Q: How does a binder grip a site where greasy leucines, prolines and aromatic rings lie among acidic side chains that prefer water? The target is a DUF4252 domain-containing protein from Peptoniphilaceae, and the binder is a 74-residue helical minibinder.

Target: MKRIAIFTLLGLAMTLVACGPKKTQDPAQALAQDFAQAYLAQLDFKEEDWQQLEKDLSQAGQVLSLDGDLSQEADQDLPSLYDPFKEVMTQEALERMVANGDYPYFPLREKSLDQVDLVSVKRVDPDDDSYDLVFVTKKGDQETQHVLRATIGQKISYIENPSQVFDL

Starting binder: AKEQLERVRELLNEMKAAKSFKEKVGYFFQIRQMIIVLFKYFKEMTEEEQKTLKALNKELMEFYGKIKREEAAQ

A: It has to cover nonpolar surface without stranding charges. All structures and outcomes here are computational predictions, with no assay behind them. Each candidate is compared with the reference, the best design so far.

Q: Do the binder mutations I36→V, V37→R and Y41→Q together weaken binding?

A: Yes, severely, in the prediction. In the reference, these helix 2 residues all reach the target: I36 meets L64, V37 sits against E95, V98 and A99, and Y41 hydrogen-bonds to E95. The candidate has no reliable pose, and no single mutation can be blamed.

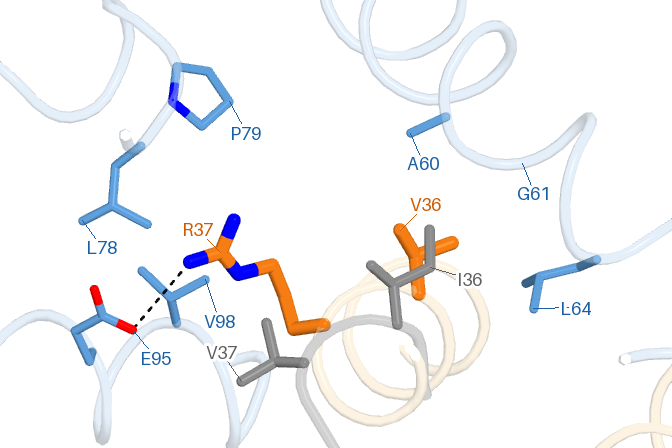
V37→R and I36→V, old side chains gray and new ones orange, near target L64, E95 and V98 in blue. The close-ups each come from a single predicted structure, whose polar contacts are dashed; the description keeps to bonds found in a majority of the models.

Q: Characterise the binding outcome of Q30→I.

A: Greatly improved predicted binding, making this the reference. Glutamine hydrogen-bonds to the backbone of target G101; isoleucine instead lies against G101, P104 and L108 as the pose shifts. Nonpolar cover appears to be worth more here than that bond.

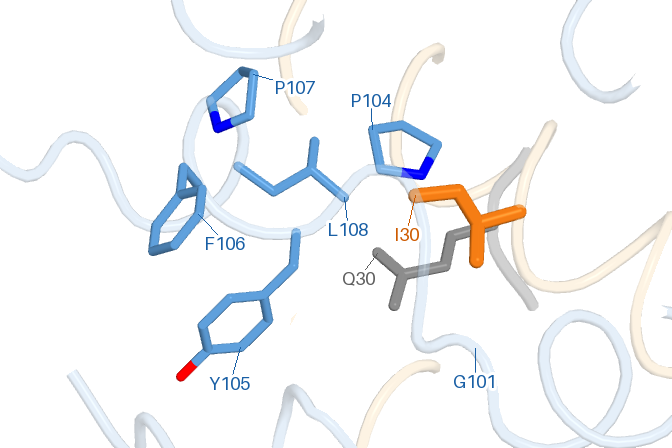
Q30→I beside target G101, P104 and L108.

Q: Tell me what F21→Y, F28→L and Q33→N do to affinity.

A: They raise predicted affinity, and all three join the reference. Y21 hydrogen-bonds to target E54, which phenylalanine only grazes. L28 keeps the contact with target L57, and N33 adds target Y82 to P79. Their individual contributions cannot be separated.

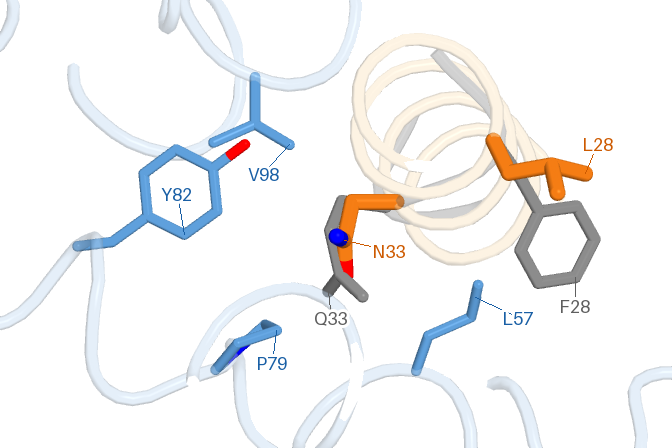
Q33→N and F28→L with target L57, P79 and Y82.

Q: If built, would a candidate with Y21→F, K22→R and I30→Q beat the reference?

A: Probably not; it is predicted to fall far short, with no dependable pose. It removes the hydroxyl bonded to target E54, alters the salt-bridge partner of target E47, and reverses the isoleucine gain beside target P104. That reversal is a likely contributor.

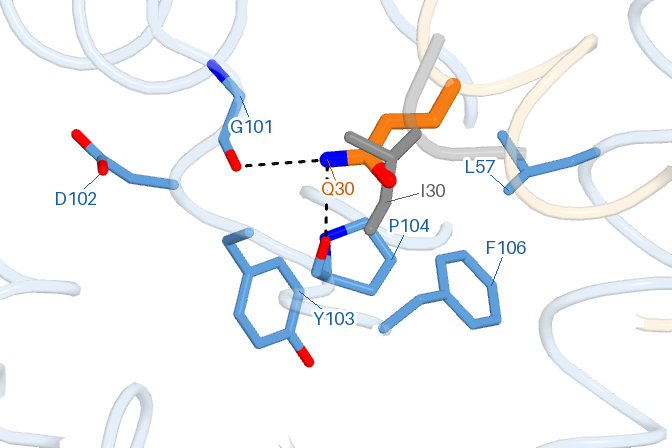
I30→Q near target G101, P104 and F106.

Q: Does combining V25→R, F29→I and N33→M sacrifice binding strength?

A: Yes, modelled strength drops. In a shifted pose, R25 adds a salt bridge to target E47, and M33 adds target L57 and V98. However, I29 loses the ring's contacts with target P79, L81, Y82 and P104, which may outweigh those additions.

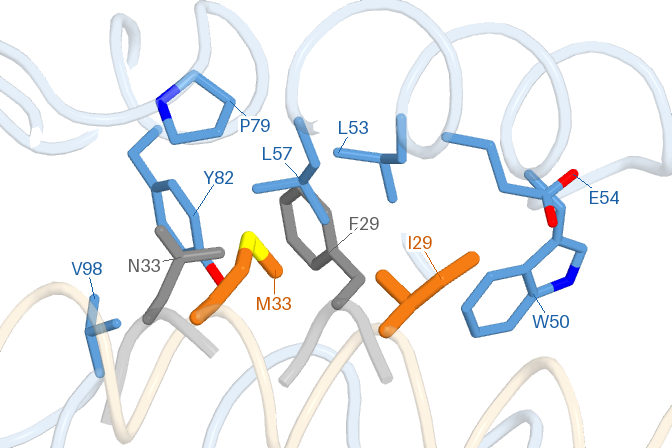
F29→I and N33→M among target L53, L57, P79 and Y82.

Q: If we swap in I30→A, does the binder hold on any differently?

A: Yes, its predicted hold loosens. Isoleucine spans target G101, P104 and F106, while alanine reaches only P104. This patch seems to need bulk as well as nonpolar character.

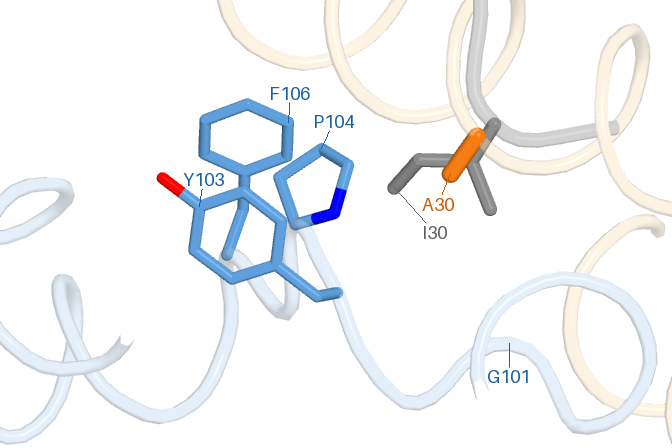
I30→A facing target G101, P104 and F106.

Q: Does V37→Y weaken binding?

A: It is predicted to. Tyrosine keeps valine's contacts with target E95 and A99 but loses V98, and binder N33 loses target Y82. The ring may be too large to seat well.

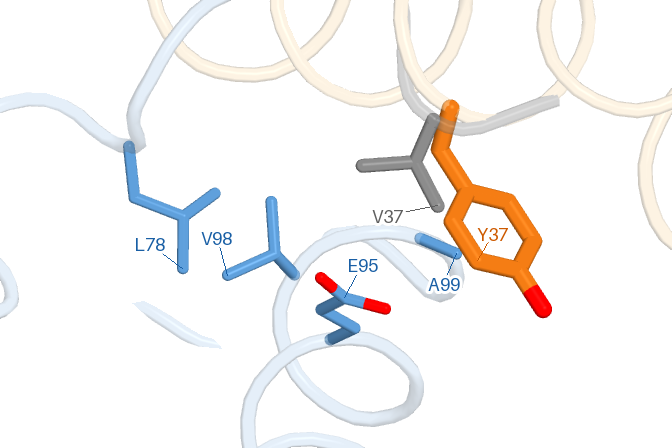
V37→Y beside target E95, V98 and A99.

Q: Characterise the outcome of K22→R.

A: Essentially unchanged predicted binding, so lysine stays. Both side chains form a salt bridge with target E47 and lean on W50, suggesting that either long cation serves.

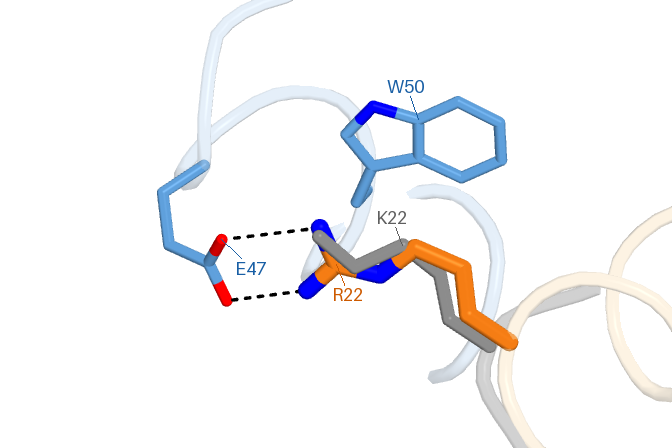
K22→R with target E47 and W50.

Q: Tell me what M34→Y does to affinity.

A: It sharply lowers expected affinity. Methionine lies along target A99, N100 and G101. A rigid ring may not fit where that flexible chain does, though the candidate gives no trustworthy pose to confirm this.

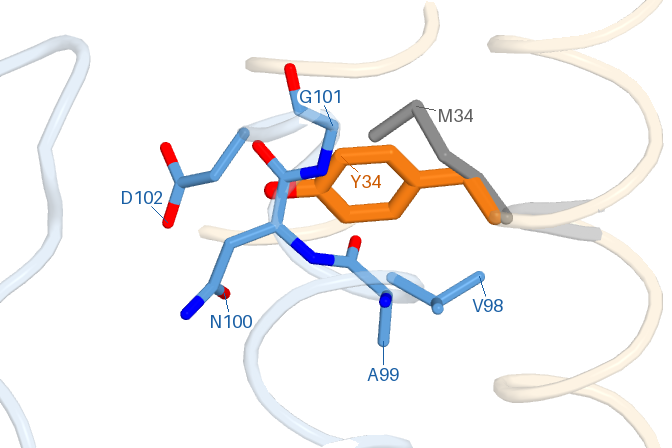
M34→Y, overlaid on the reference pose, near target A99, N100 and G101.

Q: Assuming F29→L were built, would it beat the reference?

A: Probably not; the prediction puts it far behind. Phenylalanine touches target L53, D56, P79, L81, Y82 and P104, whereas leucine meets only L53 and L57. Hydrophobicity alone seems insufficient without the ring's reach and shape.

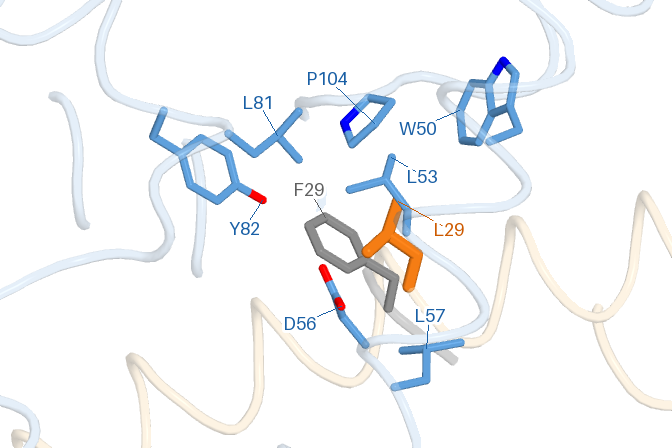
F29→L among target L53, L57, L81, Y82 and P104.

Q: Does I36→L sacrifice strength?

A: No, computed strength is roughly preserved. Either isomer rests against target Q76, so the branch point seems to matter little. The reference keeps isoleucine.

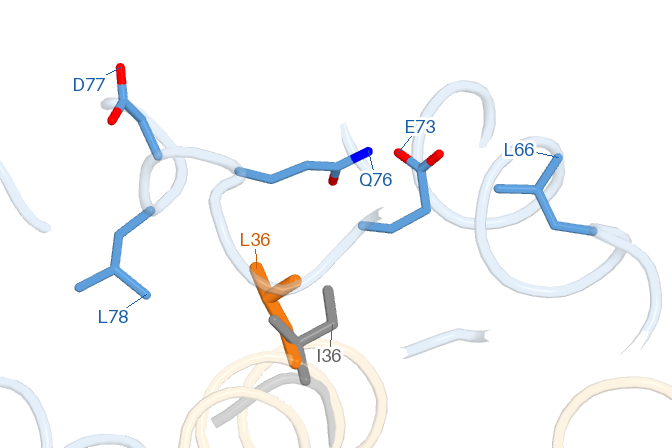
I36→L near target Q76 and L78.

Q: With N57→H in binder helix 3, is the hold any different?

A: Not really; it is modelled as about the same, and asparagine stays. A hydrogen bond to the backbone of target V63 gives way to packing against V63 and L64, apparently an even trade.

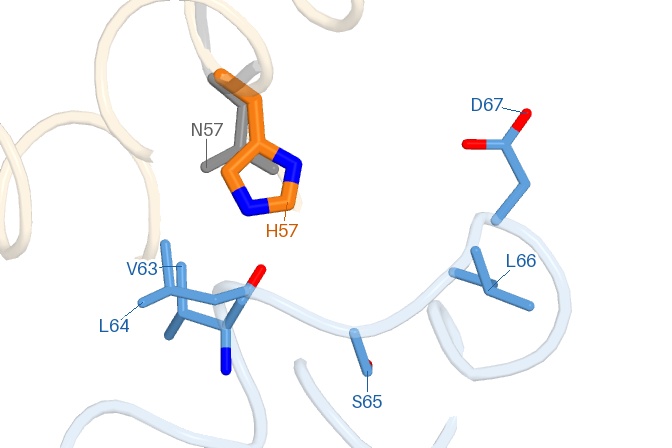
N57→H alongside target V63 and L64.

Q: Does N33→D weaken binding?

A: Yes, according to the prediction. Aspartate keeps target P79 and Y82 and even adds a hydrogen bond to Y82. The contacts don't explain the loss; partly burying a negative charge on an acidic target might.

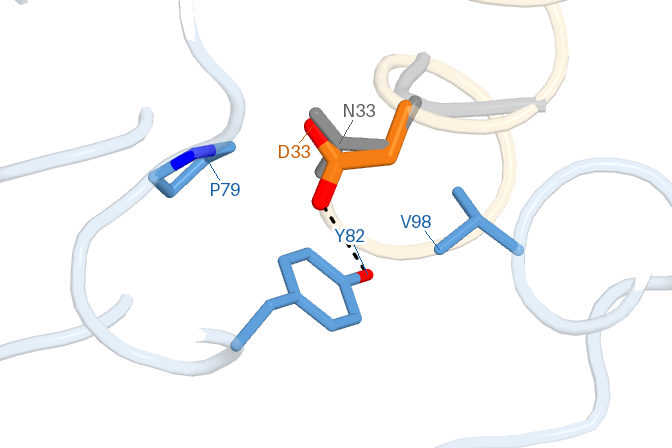
N33→D beside target P79, Y82 and V98.

Q: Characterise the outcome of V25→I.

A: Much the same computed binding, so valine stays. Isoleucine retains target E54 and extends to L57, but the extra contact brings no evident benefit.

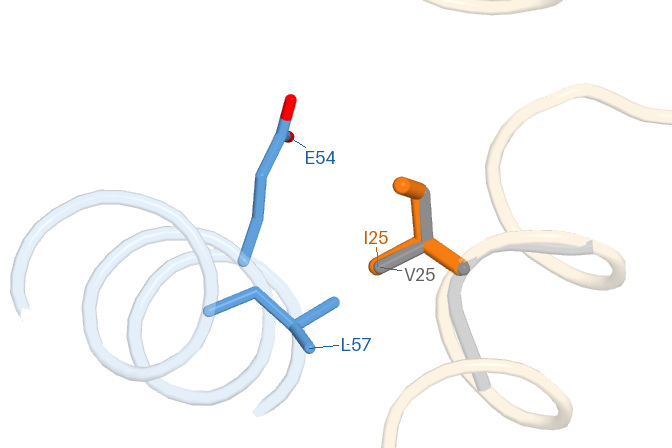
V25→I with target E54 and L57.

Q: Tell me what E23→Q, Y27→F and N33→D do to affinity.

A: They lower predicted affinity. Q23 replaces a like-charge encounter with target E110 by a hydrogen bond, and the ring at binder position 27 moves from target F106 to L108 and R109. D33, unfavorable alone, may mask any benefit.

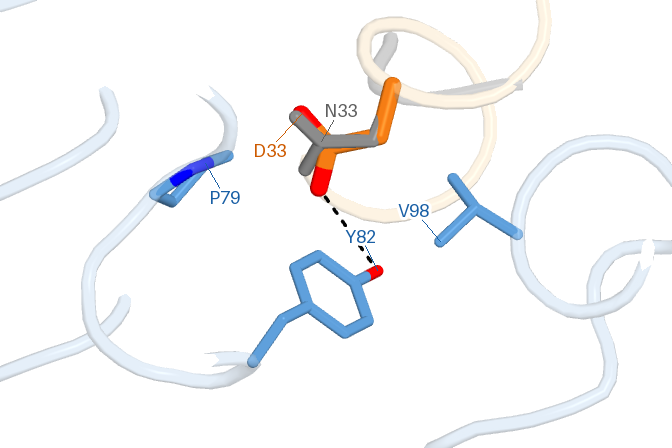
N33→D near target P79 and Y82.

Q: Would a candidate built with L28→Q, F29→I and F39→Y beat the reference?

A: Probably not; it is expected to trail badly. The pose shifts, Q28 loses target L57 without finding a steady partner, and Y39 trades target L66 and L70 for L64. I29 again misses target P79, Y82 and P104, plausibly part of the cost.

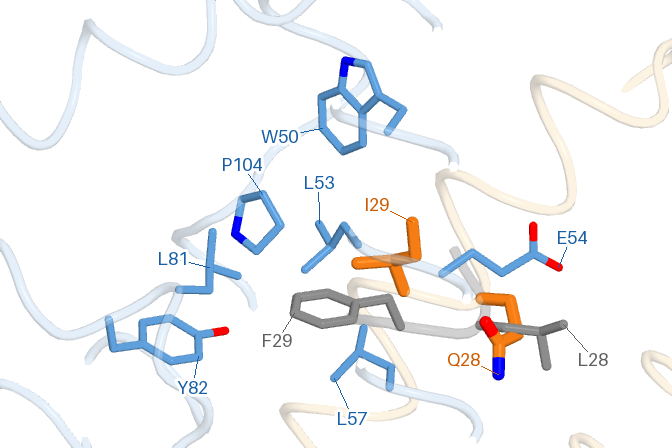
F29→I and L28→Q among target W50, L53, L57 and Y82.

Q: Do V25→I, F29→I and I30→R sacrifice strength?

A: Yes, predicted strength falls. I25 still meets target E54, and R30 hydrogen-bonds to the target backbone at G101 and P104 but gives up F106. I29 loses target P79, L81 and Y82. Since V25→I alone is neutral, suspicion falls on the other two mutations.

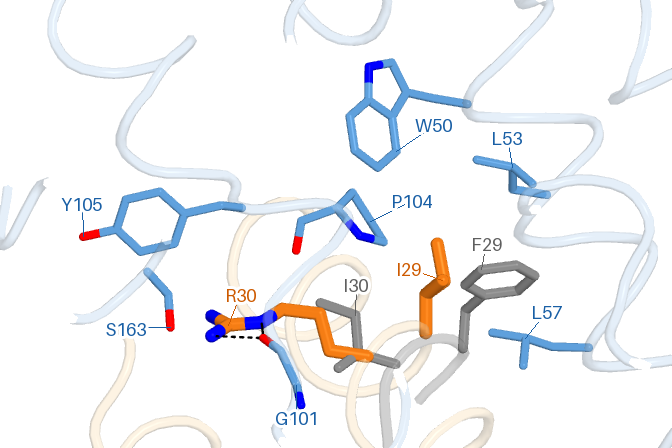
F29→I and I30→R with target L53, L57, G101 and P104.

Q: Which design comes out best overall?

A: The one carrying F21→Y, F28→L, Q30→I and Q33→N. It is predicted to bind far better than the start, with a confidently modelled interface.

Final binder: AKEQLERVRELLNEMKAAKSYKEKVGYLFIIRNMIIVLFKYFKEMTEEEQKTLKALNKELMEFYGKIKREEAAQ

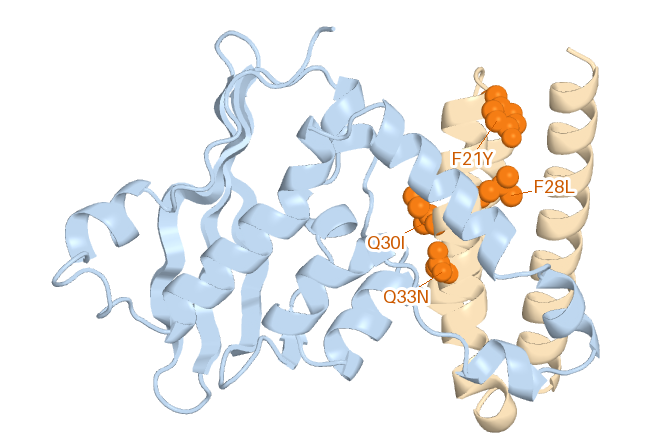
The whole final complex, target pale blue and binder pale orange, with side chains that differ from the start as orange spheres.

Q: What does this target want from a binder?

A: The predictions favor a largely nonpolar face on binder helix 2: an aromatic ring at F29, a sizeable aliphatic group at I30, flexible M34 and compact V37, with neutral asparagine at 33. Around this core, binder Y21 pairs with target E54, lysine or arginine at 22 with target E47, and binder K40 and Y41 with target E95, although the value of those polar bonds is not isolated.

Conservative changes at binder positions 25 and 36 are tolerated, as is histidine at 57. The predictions disfavor shrinking 29 or 30, a polar residue at 30, tyrosine at 34 or 37, and a negative charge at 33, even when it adds a hydrogen bond.